# Substitutions in a minibinder against the protease inhibitor Inh

The site on Inh, a protease inhibitor from Rhodanobacteraceae, posed a problem of mixed chemistry. Its strands and loops placed aromatic and aliphatic groups among acidic, basic and neutral polar ones, so a binder had to cover nonpolar surface while compensating polar groups for lost water.

Target sequence (possibly a single domain): MTPLLALALLSTAQTAPAWIAGDWDPYSNAFTGLRILTVGKDSLTWHGCQNAHFDVVDAKDNTLTIRLAKNTACRLDDEPPTRIDTVRFTLRDNHCDLAVSIYASPDALARNEPAAEGLYGKSKCPSGPAAQAATNLSTTPR

Starting minibinder, 75 residues: MTEEEYLDELRDKLVPLMRKLVKRKDEAEDEGDEDFELSELEEYILDYGDEYMLGMNEENAGFIEELIEKAEEEV

This is the structural model for those sequences.
């Protein structure tokens, strides 16, 4: 009786860490056209893909890997447009800069072959690593 | 000044510039300005500023500093 229900519940429990929440500004050519990244509890918004639902694949330390729902319209601004399937976020040691790696498929993620890499960041970036997390927690989504 | 503090100061100058350049490309697209292009200097900043921010590239640090300083003077 017991083994079936417990396993199913564990597979859906992960949530995005608090440090990812909010608005991030793009710094990299690779993200031209995507505009501001807004991350909520279980969705994100880039230009052209509003409130795209994601599931957390893995979250550890300062790294978050998510997978966008299959029907999201999120695409890179390249030719032909690369579908954004899986995204890995890494919060840099300054807790202000966000390394973003975009993968076109789960297979590309497994091979560590990103379609795009670059930086996002916070417009308010204090000099210390811990202060950025506190600043993010005080901000409500817009 | 430590290396970390020095790099933080460079980042503080580089990040606003890179944000501005990306924003200018986006604005040009919104305005339908098909002739808009960043200058060679500006493209270099976007190409190498990213690499510098992600991992130390000491060979490029001095060059990036000169480009930032030049861009700030041009207002």
């Amino acid at each position: 009786m017991t083994p079936l229900l417990a396993l199913a519940l564990l597979s859906t429990a992960q949530t995005a860490p608090a440090w990812i929440a909010g608005d991030w500004d793009p710094y990299s050519n690779a993200f031209t056209g995507l505009r501001i990244l807004t991350v909520g509890k279980d969705s994100l918004t880039w230009h052209g893909c509003q409130n795209a639902h994601f599931d957390v694949v893995d979250a550890k330390d300062n790294t978050l890997t998510i997978r966008l729902a299959k029907n999201t319209a999120c695409r890179l601004d390249d030719e032909p447009p690369t579908r954004i399937d899986t995204v890995r976020f890494t919060l840099r040691d300054n807790h202000c800069d966000l390394a973003v790696s975009i993968y076109a498929s789960p297979d590309a993620l497994a091979r560590n072959e990103p379609a795009a890499e670059g930086l996002y960041g916070k417009s308010k970036c204090p000099s210390g690593p811990a202060a950025q997390a506190a600043t993010n927690l005080s901000t409500t989504p817009r | 000044m430590t290396e970390e503090e020095y790099l933080d100061e460079l980042r503080d100058k580089l990040v606003p510039l890179m944000r501005k350049l990306v924003k200018r490309k986006d604005e040009a697209e919104d305005e339908g300005d098909e002739d808009f292009e960043l200058s060679e200097l500006e493209e270099y900043i976007l190409d190498y500023g990213d690499e510098y921010m992600l991992g130390m590239n000491e060979e490029n640090a001095g060059f990036i500093e000169e480009l930032i300083e030049k861009a700030e003077e041009e207002v």

All structures and binding effects described here were predicted by computation, not measured. Each trial modified the best design so far, termed the incumbent. Target residues are labelled as such, and all others belong to the binder.

## Trial 1: p.Lys25Arg

Lys25, on helix 1, hydrogen-bonded to target Asn29 and rested against target Thr32. When p.Lys25Arg was introduced into the starting design, predicted binding was weakened. Arginine kept the hydrogen bond but not the packing, suggesting that its broad guanidinium group fitted less well. The salt bridge from Arg11 to target Asp97 also disappeared.

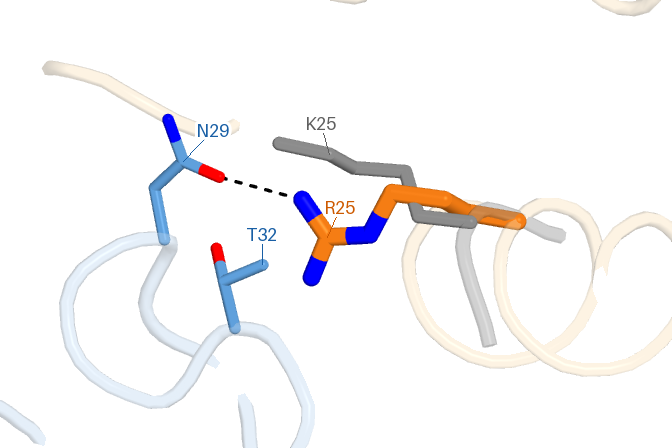
The p.Lys25Arg site, with the old side chain in gray, the new one in orange, and target Asn29 and Thr32 in blue. Only one of the repeated predictions is pictured each time, with dashes for its possible hydrogen bonds; the description keeps to bonds found in a majority of the models.

## Trial 2: p.Met53Arg

Met53, on helix 2, lay against target Leu119 and made a backbone hydrogen bond to target Arg92. Under p.Met53Arg, computed affinity moved downward. Arginine exchanged both contacts for a salt bridge to target Asp97, which apparently did not repay their loss.

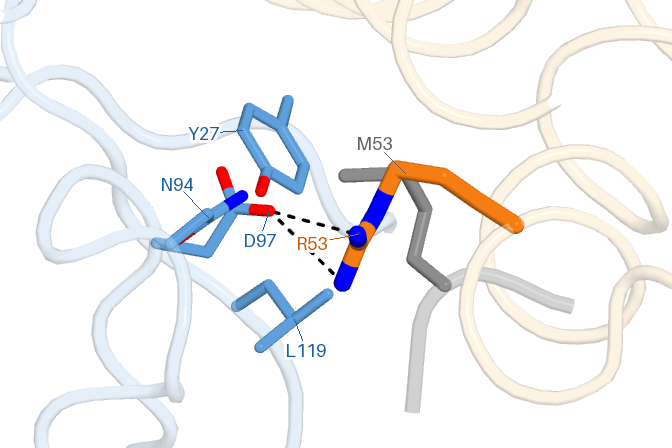
The p.Met53Arg site with target Tyr27, Asn94, Asp97 and Leu119.

## Trial 3: p.Val15Leu and p.Val22Phe

Both helix 1 valines touched target Tyr27, and Val22 also met target Pro26. When p.Val15Leu and p.Val22Phe were introduced, predicted binding declined sharply. The variant could not be placed reliably on the target. Larger side chains may have crowded the tyrosine, but neither substitution was tested alone.

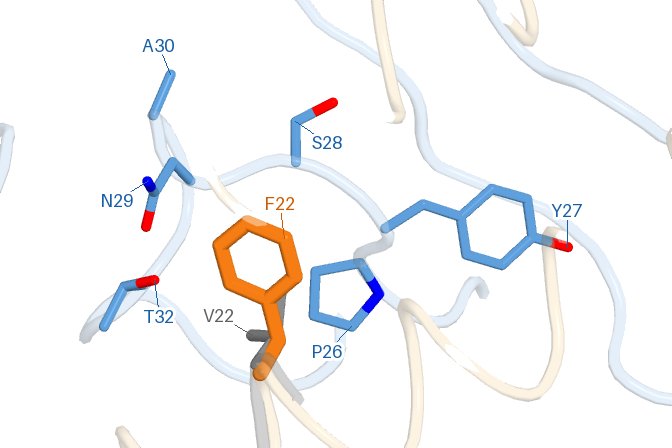
The p.Val22Phe site, with the variant superposed on the earlier pose, near target Pro26, Tyr27 and Thr32.

## Trial 4: p.Met53Ser

This substitution shortened the side chain that reached target Leu119. Of the incumbent and the p.Met53Ser variant, the better predicted binder was the incumbent. Serine preserved the backbone hydrogen bond to target Arg92 but lost the leucine contact, implying that methionine's nonpolar reach mattered in itself.

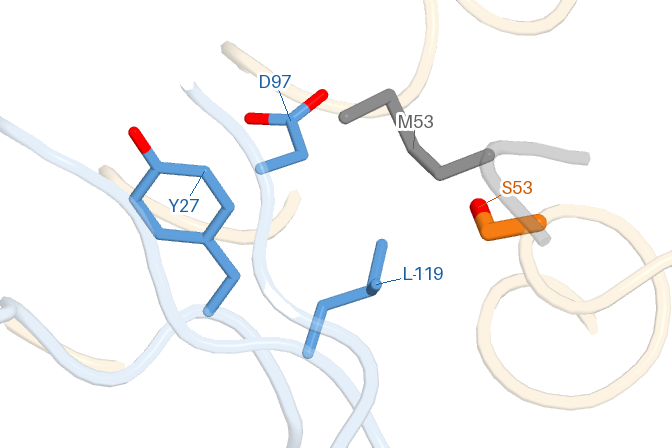
The p.Met53Ser site with target Tyr27, Asp97 and Leu119.

## Trial 5: p.Met18Val

Met18, on helix 1, leaned on target Tyr27. In terms of modelled binding, p.Met18Val was a step backward. No dependable pose emerged, although the shorter, β-branched valine might both fall short of the ring and support the helix less well.

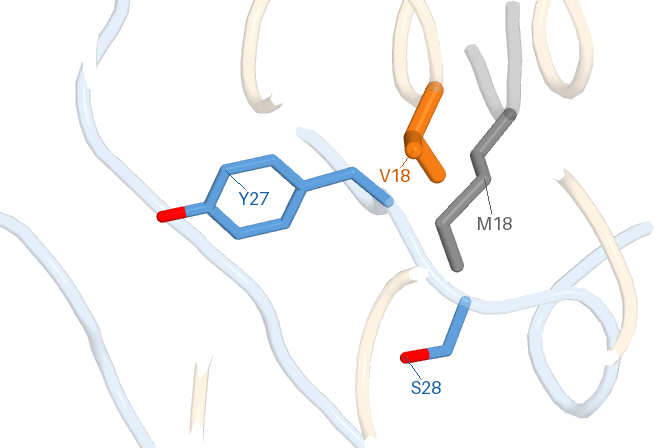
The p.Met18Val site with target Tyr27 and Ser28.

## Trial 6: p.Val22Ala

Val22, which contacted target Pro26 and Tyr27, was trimmed to a methyl side chain. In the predictions, p.Val22Ala seemed to diminish affinity. The bound geometry was uncertain, but alanine plausibly covered too little of those rings.

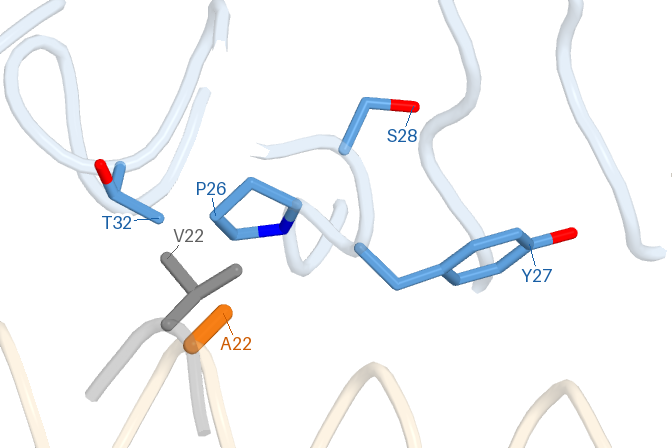
The p.Val22Ala site with target Pro26, Tyr27, Ser28 and Thr32.

## Trial 7: p.Val22Ser and p.Leu54Trp

Val22 sat against target Pro26 and Tyr27, and Leu54, on helix 2, against target Leu119. When p.Val22Ser and p.Leu54Trp were introduced, predicted binding was greatly weakened. No trustworthy pose was available to interpret. A small polar group at one nonpolar contact, a bulky indole at the other, or both could have been responsible.

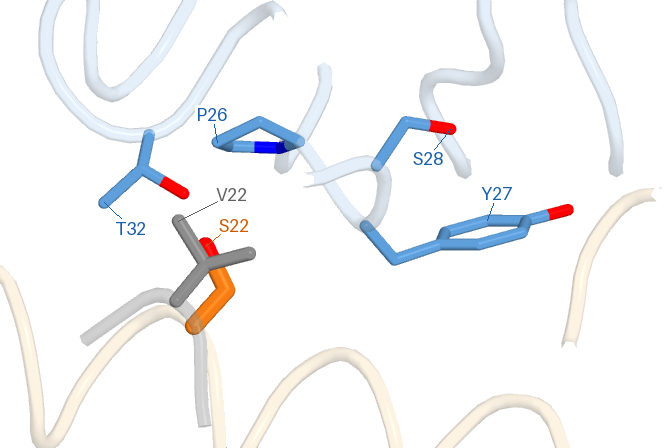
The p.Val22Ser site with target Pro26, Tyr27, Ser28 and Thr32.

## Trial 8: p.Asp12Asn

Asp12, on helix 1, had no persistent partner on the target. Under p.Asp12Asn, computed affinity moved upward, and the variant became the incumbent. Asn12 only grazed target Lys124 and Cys125. A neutral amide may have been cheaper to bring to the edge of the interface than a strongly hydrated carboxylate.

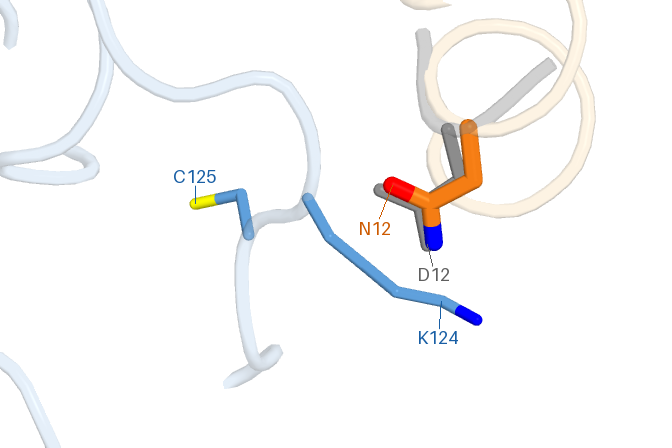
The p.Asp12Asn site with target Lys124 and Cys125.

## Trial 9: p.Asn12Trp and p.Asp26Leu

Asn12 brushed target Lys124 and Cys125, while Asp26, further along helix 1, paired with target Arg35 and hydrogen-bonded to the backbone of target Gly33. When p.Asn12Trp and p.Asp26Leu entered the incumbent, modelled binding declined steeply.

The binder shifted, setting Trp12 against target Gly128 and Pro129, and Leu26 against target Thr32 and Arg35. Glu29 took over the salt bridge to that arginine, but Arg11 parted from target Asp97. Added bulk or lost polar anchoring could each have contributed.

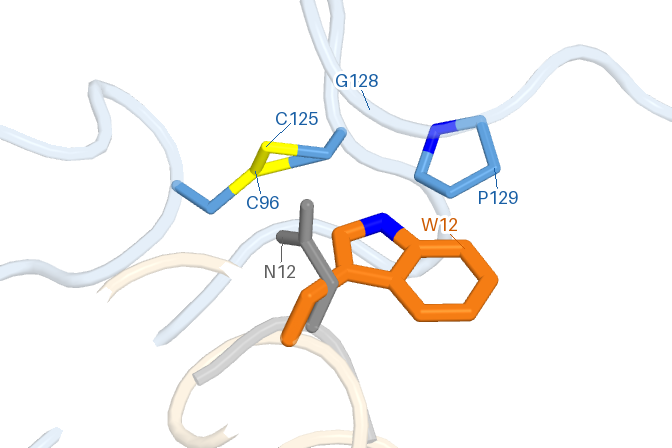
The p.Asn12Trp site, with the old binder superposed on the new pose, near target Cys125, Gly128 and Pro129.

## Trial 10: p.Tyr52Phe

Tyr52, on helix 2, made no lasting contact with the target. Of the incumbent and the p.Tyr52Phe variant, the better predicted binder was the variant, which was carried forward. Phe52 also stayed off the target, but neighbouring Met53 now reached target Tyr27. Removing the hydroxyl may have acted indirectly, by adjusting how the helices packed.

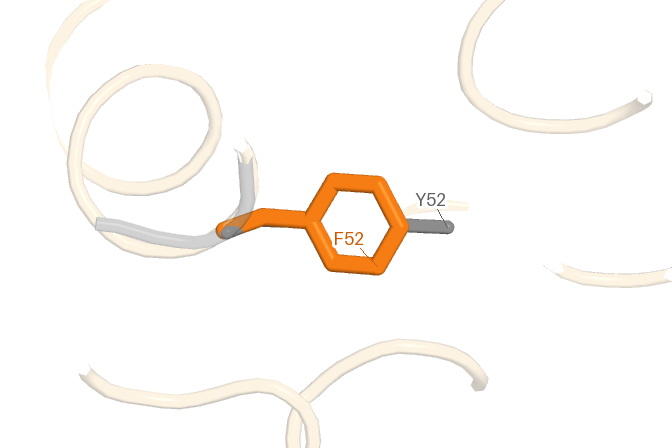
The p.Tyr52Phe site, with no target residue near enough to draw.

## Trial 11: p.Leu54Glu

Leu54 made a nonpolar contact with target Leu119. In terms of predicted binding, p.Leu54Glu was a large step backward. Glutamate formed a salt bridge with target Arg92, but Met53 lost target Tyr27 and Arg92, and Arg11 lost target Asp97. The new ion pair apparently came at the expense of the surrounding interface.

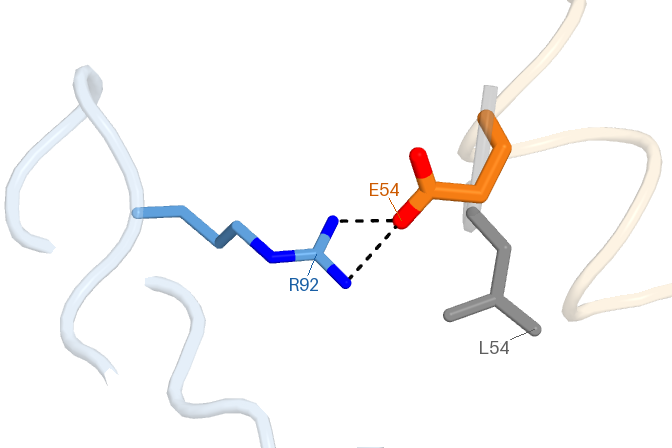
The p.Leu54Glu site, with the old binder superposed on the new pose, near target Arg92.

## Trial 12: p.Arg19Trp and p.Lys25Arg

Arg19, on helix 1, paired with target Asp25, touched target Tyr27 and Ser123, and hydrogen-bonded to the backbone of target Lys122. Lys25 engaged target Asn29 and Thr32. Together, p.Arg19Trp and p.Lys25Arg seemed to diminish computed affinity severely.

In a displaced pose, Trp19 met target Tyr27, Pro129 and Ala133, Arg25 kept only target Asn29, and Arg11, Asp26 and Met53 all lost interactions. The indole may have forced the movement, although p.Lys25Arg had already been unfavorable alone.

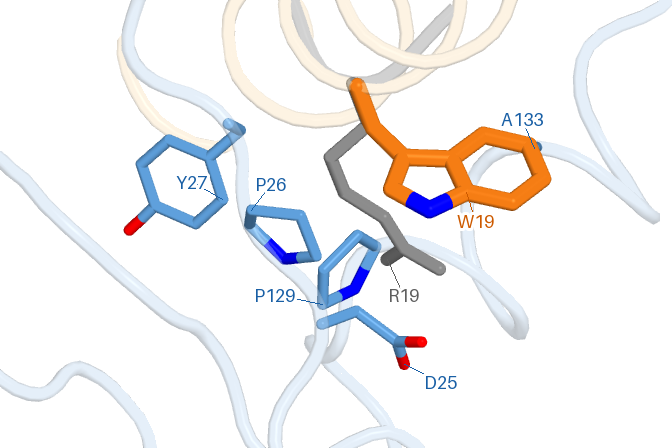
The p.Arg19Trp site, with the old binder superposed on the new pose, near target Asp25, Tyr27, Pro129 and Ala133.

## Trial 13: p.Arg19Ile

This substitution removed the guanidinium group through which Arg19 engaged target Asp25 and Lys122. When p.Arg19Ile was introduced, predicted binding was improved, and the substitution was retained.

Isoleucine still fitted against target Asp25, Tyr27 and Ser123. Arg11 and Asn12 gained hydrogen bonds to the backbone of target Lys122 and Cys125, respectively, while Lys25 left target Thr32. Compact nonpolar packing thus appeared to serve this position better than a salt bridge.

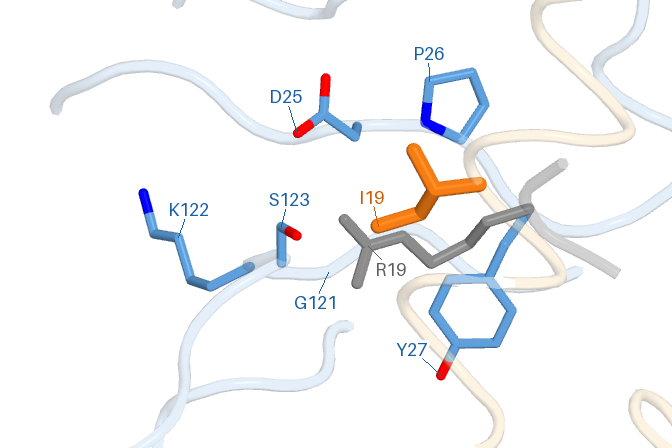
The p.Arg19Ile site with target Asp25, Tyr27, Lys122 and Ser123.

## Trial 14: p.Met53Tyr

Met53 by now nestled among target Tyr27, Asp97 and Leu119, with its backbone bonded to target Arg92. Under p.Met53Tyr, computed affinity moved far downward. Tyrosine engaged only target Asp97, through packing and a hydrogen bond, while Arg11 and Asn12 lost their polar links to the target. The rigid phenol may have competed with Arg11 for that aspartate.

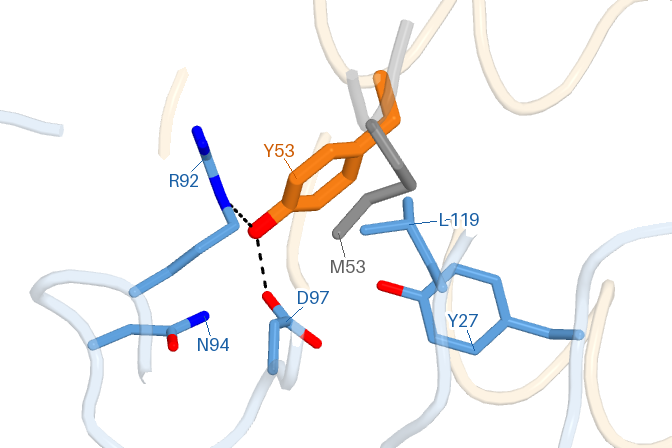
The p.Met53Tyr site with target Tyr27, Arg92, Asp97 and Leu119.

## Trial 15: p.Glu5Leu and p.Glu9Gln

Neither glutamate, both early in helix 1, contacted the target consistently. When p.Glu5Leu and p.Glu9Gln were introduced, modelled binding improved, and both were kept.

Leu5 skimmed target Ser127 and Gly128, and Gln9 found no regular partner. On helix 2, Leu46 and Asp47 picked up contacts with target Asn29, and Asp50 replaced Leu54 against target Leu119. Local contacts did not explain the gain. Reducing the binder's considerable negative charge may have helped, but the two substitutions were not separated.

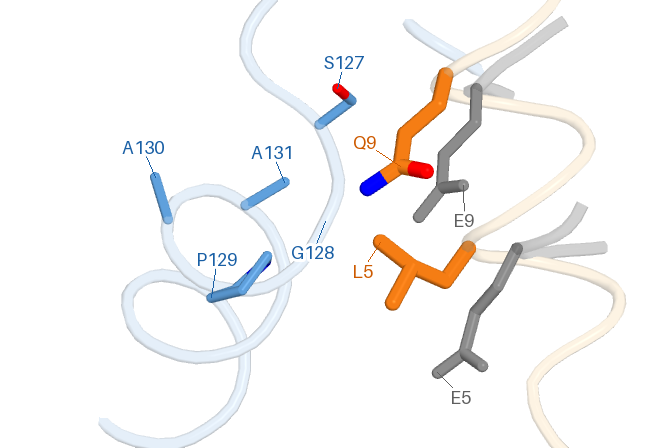
The p.Glu5Leu and p.Glu9Gln sites with target Ser127 through Ala131.

## Trial 16: p.Val22Met and p.Asp30Glu

Val22 touched target Tyr27, and Asp30, late in helix 1, formed a salt bridge with target Arg35. Of the incumbent and the variant carrying p.Val22Met and p.Asp30Glu, the better predicted binder was the incumbent, by a wide margin.

Both new residues kept their partners, but the binder moved. Arg11 left target Asp97 and Lys122 and approached the like-charged target Arg92, while Lys25 lost target Asn29. Either longer side chain might have pushed the helix out of register.

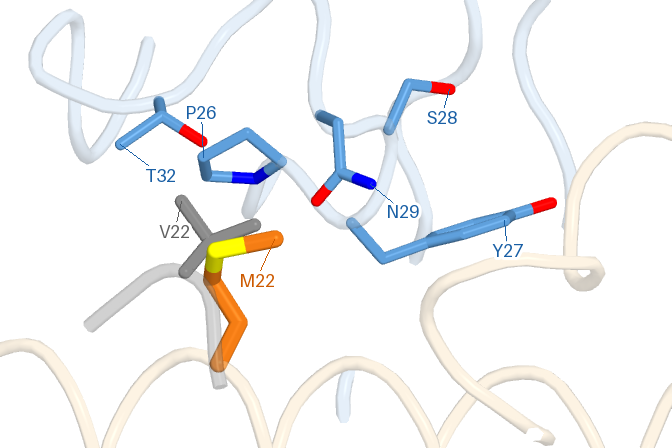
The p.Val22Met site with target Pro26, Tyr27 and Thr32.

## Combined design: p.Glu5Leu, p.Glu9Gln, p.Asp12Asn, p.Arg19Ile and p.Tyr52Phe

The best design overall was the incumbent from trial 15. It was predicted to bind far better than the start, and its interface was modelled with confidence.

Final sequence: MTEELYLDQLRNKLVPLMIKLVKRKDEAEDEGDEDFELSELEEYILDYGDEFMLGMNEENAGFIEELIEKAEEEV

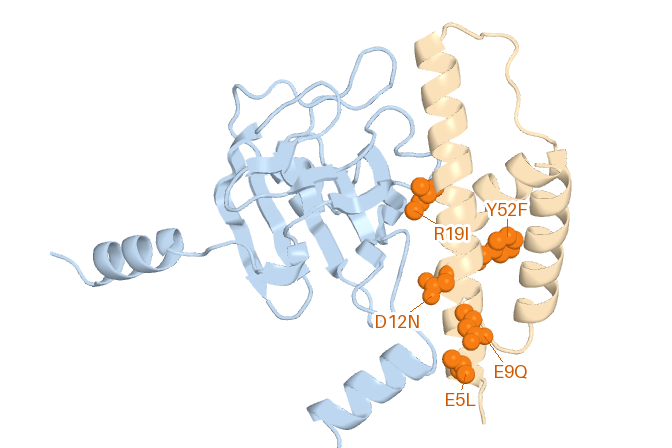
The final complex, with the target in pale blue, the binder in pale orange and side chains that differ from the start as orange spheres.

The predictions favored a nonpolar cluster of Val15, Met18, Ile19, Val22 and Met53 around target Tyr27. Size appeared important: shortening Met18 or Val22 was unfavorable, as were the paired substitutions that enlarged positions 15, 19 or 22. Position 53 preferred flexible, nonpolar methionine, and every replacement tried lost contact with target Leu119.

Around this cluster, the favored design placed basic Arg11 against target Asp97, and acidic Asp26 and Asp30 against target Arg35. Hydrogen bonds joined Asn12 to target Cys125, Lys25 and Asp47 to target Asn29, and Asp50 to target Ser28. At the periphery, the predictions preferred asparagine at position 12, uncharged residues at positions 5 and 9 together, and phenylalanine at position 52. They argued against trading nonpolar residues at positions 53 or 54 for new salt bridges, and against substitutions that shifted the binder or separated Arg11 from target Asp97.